# Fitting a helical minibinder to a response regulator domain

How do you cover a patch of exposed hydrophobic side chains while accommodating the polar and charged groups around it? That is the problem at this site on a response regulatory domain-containing protein from Sphingobacterium, where methionine, valine and isoleucine sit beside histidine, glutamine, serine and a charged loop. Every structure and every effect on binding described here is predicted by computation, not measured.

The target sequence, which may be one domain of the protein: MDTKSKCKIVYADDAMIHHVMMKAMAQSHSLDLVYCASNGRDLINYLIEHPKTLPEVCILDLHMPILNGIETAKIVRDKFPSIRIFGLTSSSDESERIEMLAGGVEQIFSKEDMSALLQQIC

The 94-residue starting binder: SPEENMIAGILQGIIRTLEAIKGESPQTQLATLLILLITLFAVADRLEEMRPQKSPQVERLLALAKRLGIIVVNMLFKAERRIREERRRLGINQ

Predicted starting complex, target first:
């Protein structure tokens, strides 16, 4: 019996306050949040540098500098196909949501629904 | 134990603070809620370290801390949305 298999997740968002919120929420849902990236580039670099310990789930904010959530999702899908990709955004723009899904995002949640996302991803 | 009682007091203080800020601006709520969230994170972390003691009170306190954490995060997102909406109404777009 293996009692230590916490689901590993990563989160990319350009706001430090959202990192703090995700850390607390992940703790409350017994998830292993292994990294919070400040943008998509930072996230991709983390995944490249840790190939033996890839997360099971990647959660992406849509609007980030340097590499946004849509661009990041496409790269994660192509380079790390084992990782499930979810969106967590404040945007209600339907065309942006459609682009995220087309880029490989499995499902998109509003940030106010963070708890619902975390309940279903593992 | 004295530590369990201290933690219970901290969690009760958080509950009272959540009630006390209900009439404050979203900027004040955001600042206060961040402090509460950091406190809850530290408390939950300590309670997790205490779980090998097999104390029913530790388990109850941990469950309460996790529930409060969810409440605080939800309130943080609502405060952020109110600030963002206020900025949009004033023409201060990002």

Binder helix 2 lays Leu34, Leu37 and Phe41 along the target helix from Ile17 to Gln27. Binder helix 3 covers target Met21 and Met25 and reaches the target loop carrying Lys111 and Glu112. All replacements are in the binder, and each trial is compared with the parent, meaning the best design so far.

## The polar borders of the site

Trial 1, Asp45Glu/Phe77Leu, leaves predicted affinity about the same. Position 45 on helix 2 only grazes target Gln27 with either acid. On helix 3, leucine keeps the phenylalanine's contacts with target Met21, Lys111 and Glu112 but loses those with His18 and Met114. A new salt bridge between binder Arg84 and target Glu112 may compensate. The starting design remains the parent.

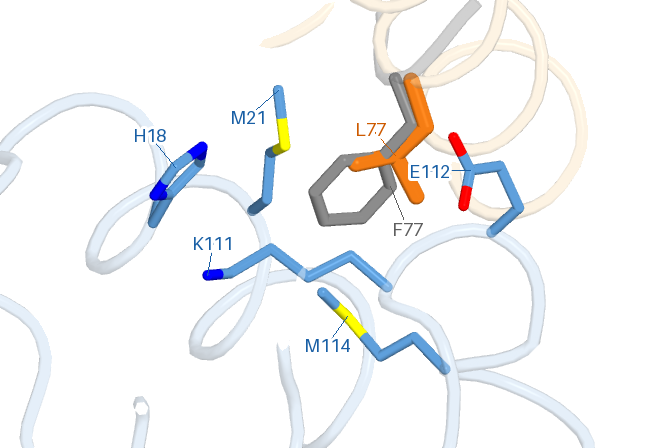
Phe77Leu beside target His18, Met21, Lys111, Glu112 and Met114, with the old side chain gray, the new one orange and target residues blue. Each close-up shows one of several predicted models, with close polar atoms joined by dashes; the text follows the consensus of the predictions, so the two can differ.

In trial 2, Glu80Tyr/Arg81His lowers predicted affinity. In the parent's helix 3, Glu80 hydrogen-bonds to target His18 and Arg81 forms a salt bridge with target Glu112. The variant cannot be placed reliably on the target. A short, mostly neutral histidine is probably a poor substitute in that salt bridge, but its effect cannot be separated from the tyrosine's.

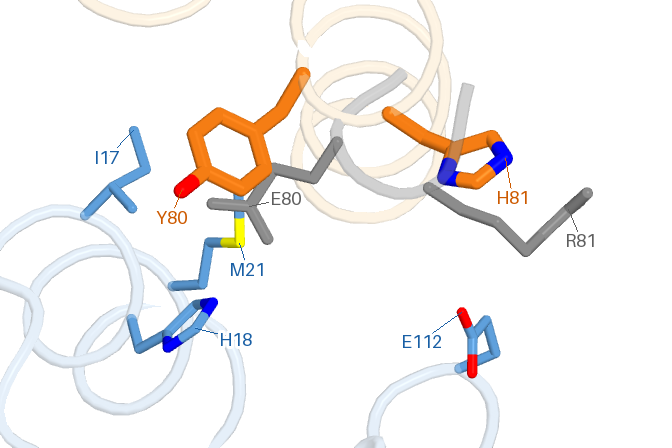
Glu80Tyr/Arg81His with target Ile17, His18, Met21 and Glu112.

Phe41Ile/Glu80Arg, trial 3, gives lower predicted affinity. It removes a ring that rests on target Lys23 and Gln27 and reverses the charge facing target His18. No dependable bound structure emerges, so either replacement, or both, could be responsible.

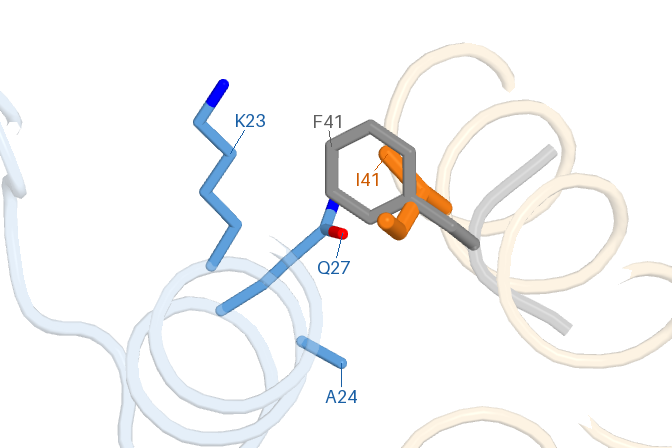
Phe41Ile with target Lys23, Ala24 and Gln27.

Trial 4 makes Arg16Ile/Ala44Val, and predicted affinity falls. Binder Arg16, on helix 1, has no lasting contact with the target, and Ala44, on helix 2, only brushes target Gln27. The variant's position is uncertain, and these sparse contacts do not explain the loss.

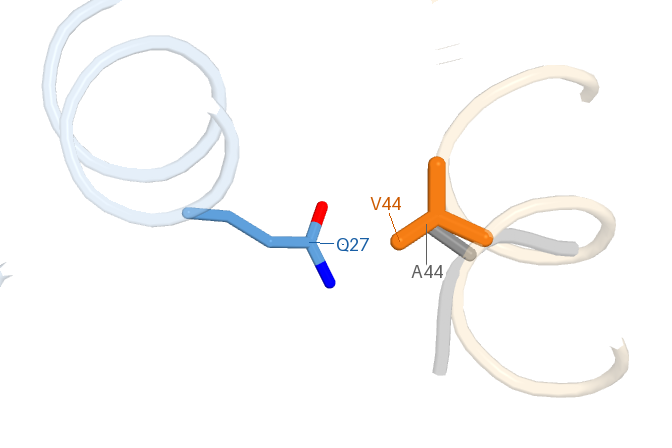
Ala44Val next to target Gln27.

## Along helix 3 and across to helix 2

With Lys66Leu/Glu80Met/Arg84Ser in trial 5, predicted affinity is lower. Binder Lys66 lies against target Ser28 and shares a backbone hydrogen bond with it. Farther along helix 3, Glu80 bonds to target His18 and Arg84 skims target Ser90. All three charges disappear together, and without a trustworthy model of the complex the cost cannot be assigned.

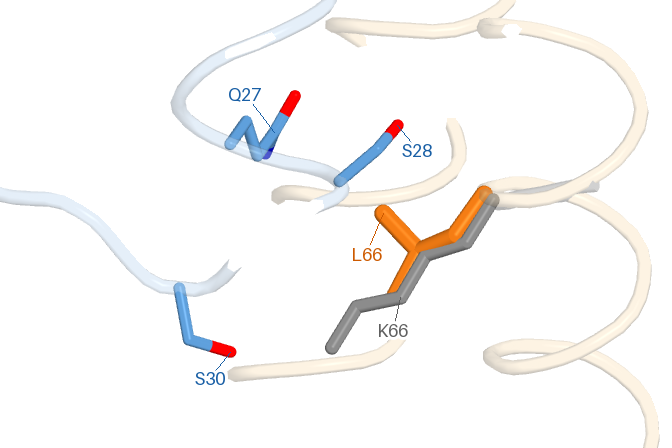
Lys66Leu near target Gln27, Ser28 and Ser30, with the variant laid onto the parent's pose.

Trial 6, Lys66Gln/Glu80Met/Leu90Arg, also reduces predicted affinity. Glutamine keeps position 66 polar beside target Ser28, methionine again removes the carboxylate facing target His18, and binder Leu90 has no regular target partner to lose. The binding mode is unresolved. Glu80Met is common to this trial and the previous one, but neither tests it alone.

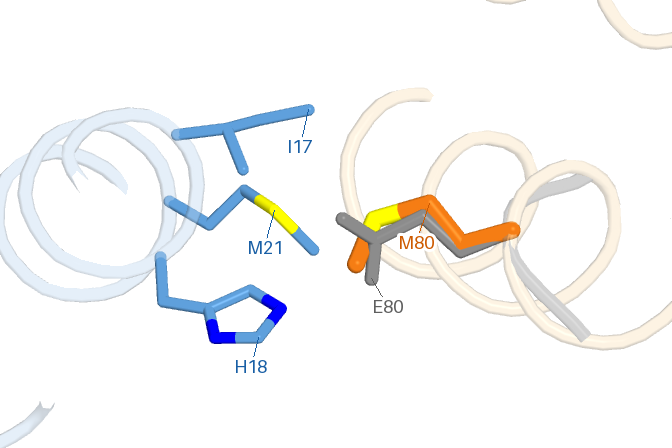
Glu80Met near target Ile17, His18 and Met21, with the variant superimposed on the parent's pose.

For trial 7, Leu30Glu/Ile70Arg/Leu76Val, the prediction is lower affinity. In the parent, Leu30 on helix 2 hardly reaches target Ile17, Ile70 nestles among target Met25, Ser28 and His29, and Leu76 meets target Met21. The variant has no convincing placement. Putting a charge in the isoleucine's niche is a plausible cause, though the shorter valine could also cover target Met21 less well.

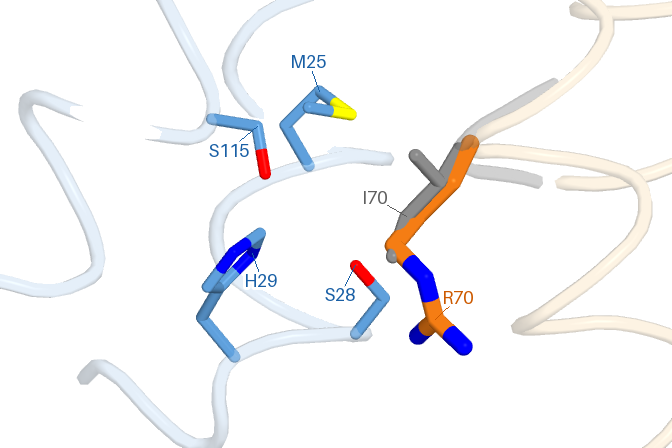
Ile70Arg among target Met25, Ser28, His29 and Ser115.

Leu37Ala/Ala44Phe/Glu80Met comes out below the parent in predicted affinity in trial 8. It trims the leucine covering target Val20, Met21 and Ala24, adds a ring near target Gln27, and removes the acid beside target His18. The modelled complex is too uncertain to show whether lost packing, crowding or something else is at fault.

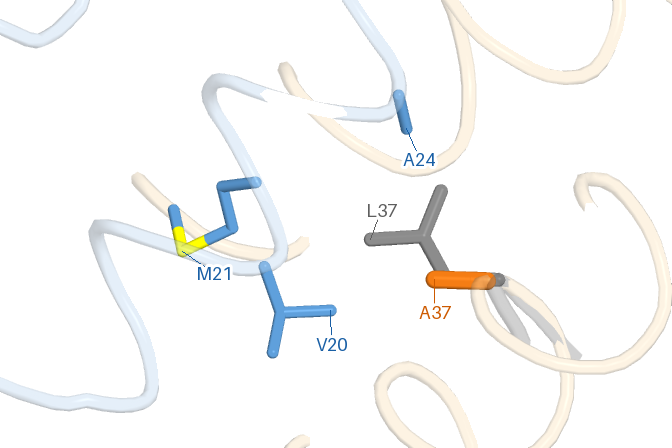
Leu37Ala by target Val20, Met21 and Ala24, with the variant laid onto the parent's pose.

## The face of helix 2 and positions away from it

Trial 9, Arg16Thr/Lys54Gly/Pro56Glu, makes no appreciable difference to predicted affinity. These positions lie in helix 1, a loop and helix 3, and none holds a target contact before or after. Binder Arg16 therefore seems dispensable, at least in this combination. The replacements are not kept.

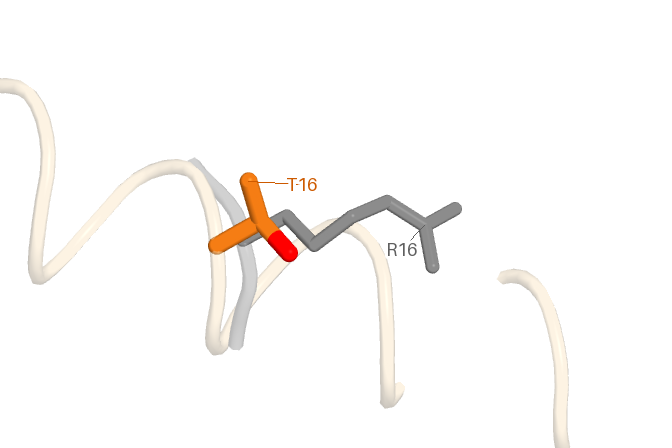
Arg16Thr, with no target residue close enough to draw.

In trial 10, Leu37Arg/Arg84Lys brings predicted affinity down. Lysine conserves the charge at a position that only skims target Ser90, whereas arginine introduces one where leucine covered target Val20, Met21 and Ala24. That nonpolar surface offers a charged group little in exchange for its water, making Leu37Arg the likelier cause, although no reliable structure confirms it.

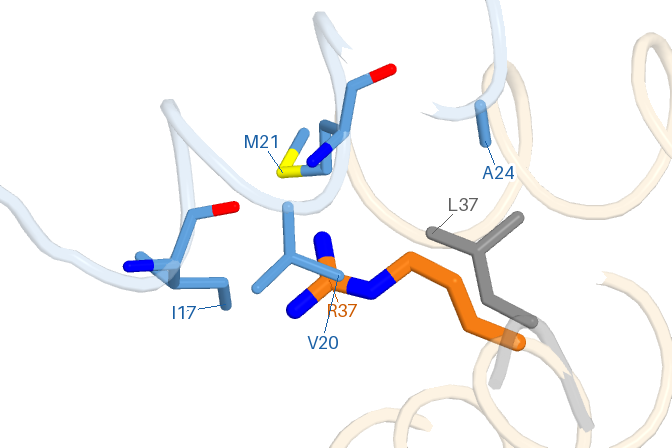
Leu37Arg near target Ile17, Val20, Met21 and Ala24, with the variant overlaid on the parent's pose.

Trial 11 introduces Leu34Arg/Asp45Ala, and predicted affinity is lower. Binder Leu34 normally leans on target Ile17, while Asp45 makes only glancing contact with target Gln27. The variant finds no clear binding position. Arginine may suit this hydrophobic stretch poorly, but the lost acid could contribute too.

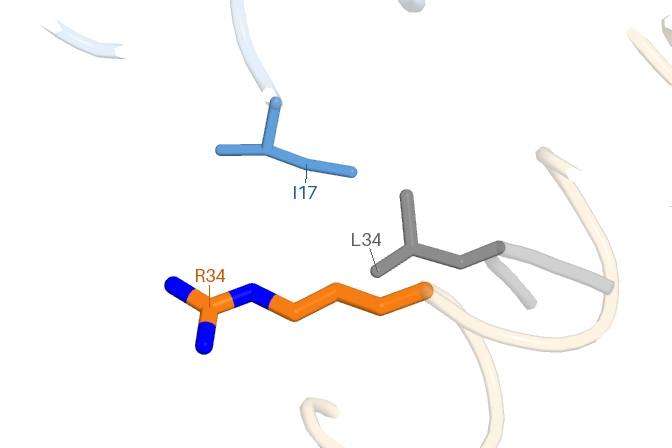
Leu34Arg beside target Ile17.

Leu37Ala/Lys66Arg, in trial 12, holds predicted affinity roughly level. Alanine gives up the leucine's packing and just reaches target Ala24. Arginine preserves the contacts with target Ser28 and adds a hydrogen bond to target Ser30, while binder Leu34 gains packing on target Val20 and binder Ala44 on target Gln27. These gains may offset the smaller side chain at 37. The parent stays as it is.

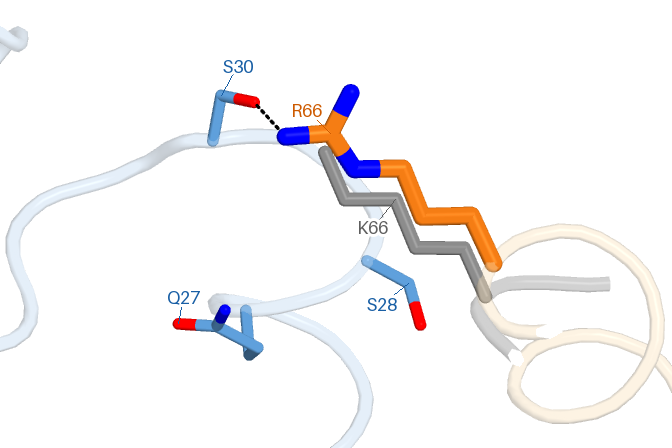
Lys66Arg with target Gln27, Ser28 and Ser30.

Trial 13 combines Thr28Ile/Phe41Ile/Arg84Glu, and predicted affinity is far higher. Binder Ile41 still lies against target Lys23 and Gln27, but now also meets target Ala24 and forms a backbone hydrogen bond with Gln27. Binder Leu34 gains contact with target Val20. A compact isoleucine may let the helices settle together more closely than the ring does.

Binder position 28 has no steady target contact either way, and Glu84 loses the arginine's faint touch on target Ser90. The contacts thus point to position 41, but Phe41Ile also appears in trial 3, where predicted affinity falls, so the accompanying replacements evidently matter. All three are carried into the new parent.

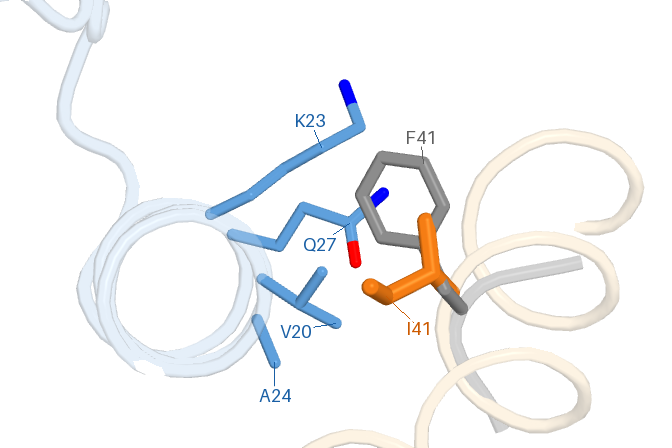
Phe41Ile with target Val20, Lys23, Ala24 and Gln27.

With Leu37Met/Ile41Pro in trial 14, predicted affinity drops sharply. The parent's Leu37 and Ile41 together cover the target helix from Val20 to Gln27, and the variant has no credible bound arrangement. Proline lacks an amide hydrogen and tends to kink helices, so it may distort this whole face. The methionine's share is unknown.

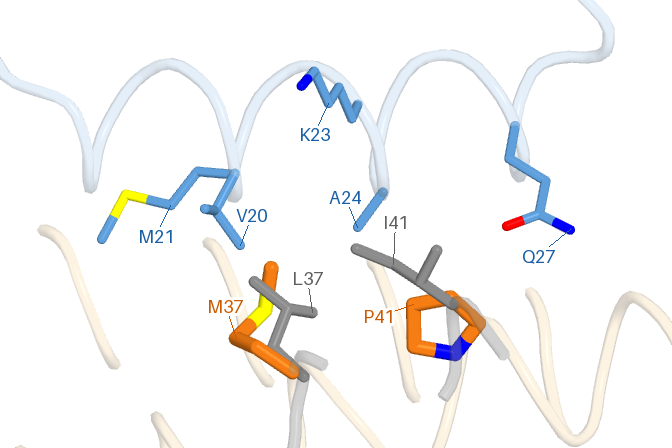
Leu37Met/Ile41Pro facing target Val20, Met21, Lys23, Ala24 and Gln27.

## Around target Val20 and Met21, and a binder loop

Trial 15, Leu76Met/Glu80Met, raises predicted affinity. Binder Met76 keeps the contact with target Met21 and extends to target Ile17. Binder Met80 trades the hydrogen bond with target His18 for packing against target Met21. Flexible, nonpolar side chains plausibly cover this patch more completely.

Glu80Met accompanies lower predicted affinity in trials 5, 6 and 8, but with different partners and a different parent. The glutamate's hydrogen bond appears expendable here, though neither methionine can be credited alone. This variant becomes the parent.

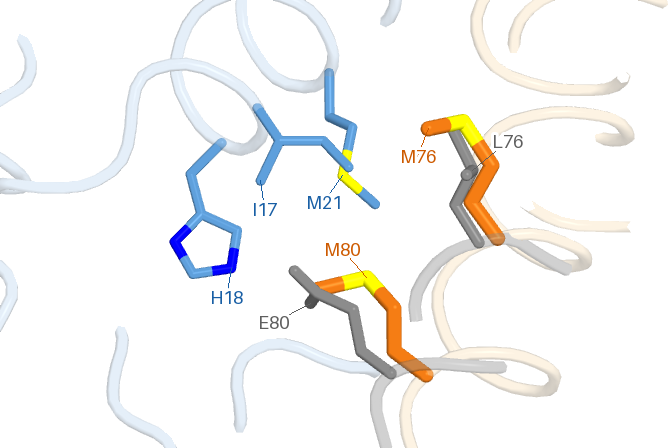
Leu76Met/Glu80Met with target Ile17, His18 and Met21.

In trial 16, Lys54Gly/Pro56Glu leaves predicted affinity essentially unchanged. As in trial 9, neither the loop position nor its neighbour in helix 3 engages the target. Packing against target Gln27 passes from binder Ile41 to Ala44, apparently an even exchange. The pair is not carried forward.

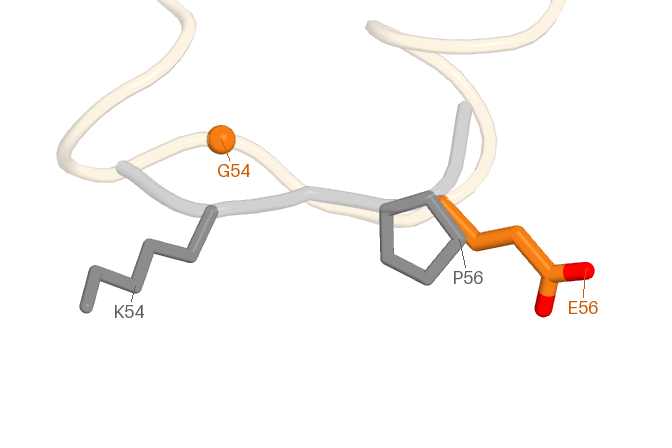
Lys54Gly/Pro56Glu, with no target residue near enough to show.

Leu34Phe/Asp45His, trial 17, gives much lower predicted affinity. In this parent, Leu34 rests on target Val20 and Asp45 hydrogen-bonds to target Gln27. The variant cannot be positioned with confidence. The rigid ring may fit poorly, histidine may fail to replace the carboxylate as an acceptor, or both.

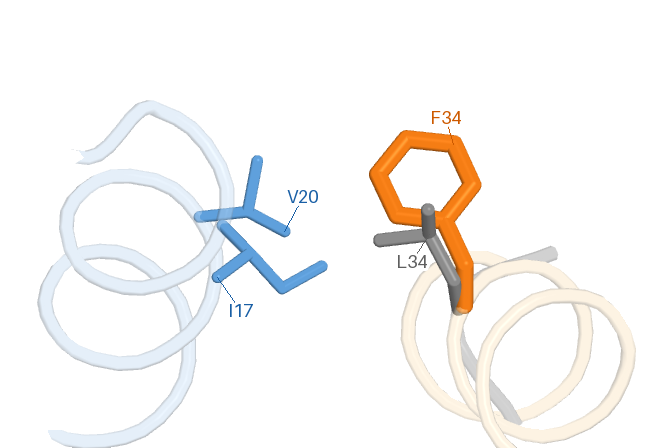
Leu34Phe beside target Ile17 and Val20.

Trial 18 makes Leu34Trp/Leu37Gly/Ile41Thr, and predicted affinity falls far below the parent's. Tryptophan spreads over target Met16, Ile17 and Val20, so a large ring can be accommodated at 34, at least beside smaller neighbours. However, Gly37 only grazes target Val20 and Ala24, Thr41 scarcely meets target Lys23 and Ala24, and the hydrogen bonds from positions 41 and 45 to target Gln27 vanish.

New packing by binder Ile38 on target Val20 and binder Ala44 on target Gln27 does not make up the difference. The likely problem is a hollowed-out contact face, perhaps worsened by glycine's weak tendency to form helices.

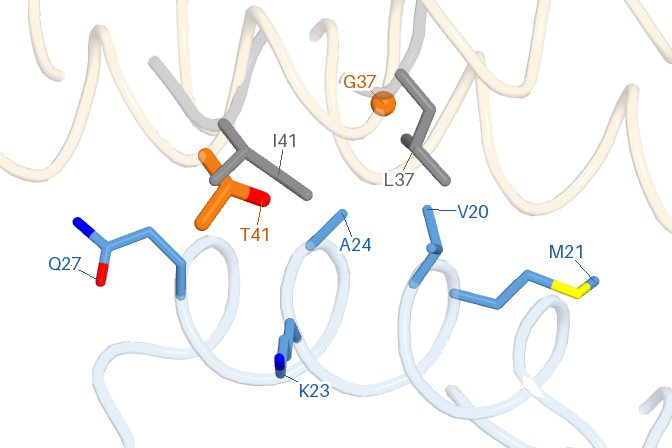
Leu37Gly/Ile41Thr facing target Val20, Met21, Lys23, Ala24 and Gln27.

## The whole interface

The best design is the trial 15 variant, which differs from the start by Thr28Ile/Phe41Ile/Leu76Met/Glu80Met/Arg84Glu. Its predicted affinity is far higher than the starting design's, and its interface is modelled with confidence.

Its sequence: SPEENMIAGILQGIIRTLEAIKGESPQIQLATLLILLITLIAVADRLEEMRPQKSPQVERLLALAKRLGIIVVNMMFKAMRRIEEERRRLGINQ

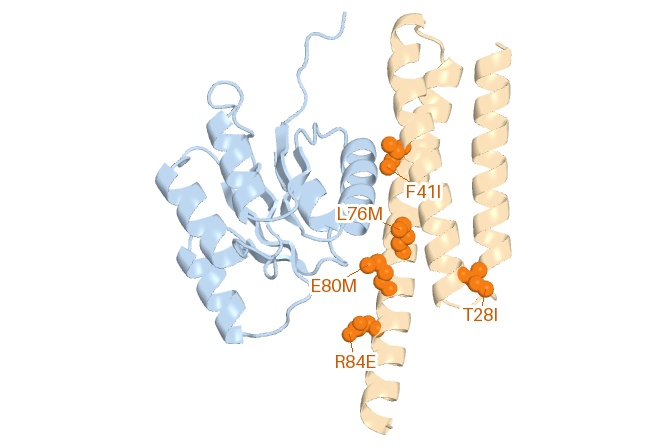
The final complex, with the target pale blue, the binder pale orange and side chains that differ from the start shown as orange spheres.

The predictions favor continuous nonpolar cover over the target helix, centred on its Met21, although every trial changes several positions at once. On binder helix 2, that means aliphatic side chains, with Leu34, Leu37 and Ile41 spanning target Val20 to Gln27. On helix 3, it means Ile70 and Val73 over target Met25, flexible methionines at 76 and 80 around target Met21, and a hydrophobic residue at 77, where leucine appears tolerable in place of phenylalanine.

At the borders, the favored design supplies polar partners: Asp45 for target Gln27, a long basic side chain at 66 for target Ser28 and Ser30, and Arg81 for target Glu112. The predictions argue against combinations that put arginine at the packing positions 34, 37 or 70, place proline at 41, shrink 37 and 41 together, or substitute histidine for Asp45 or Arg81.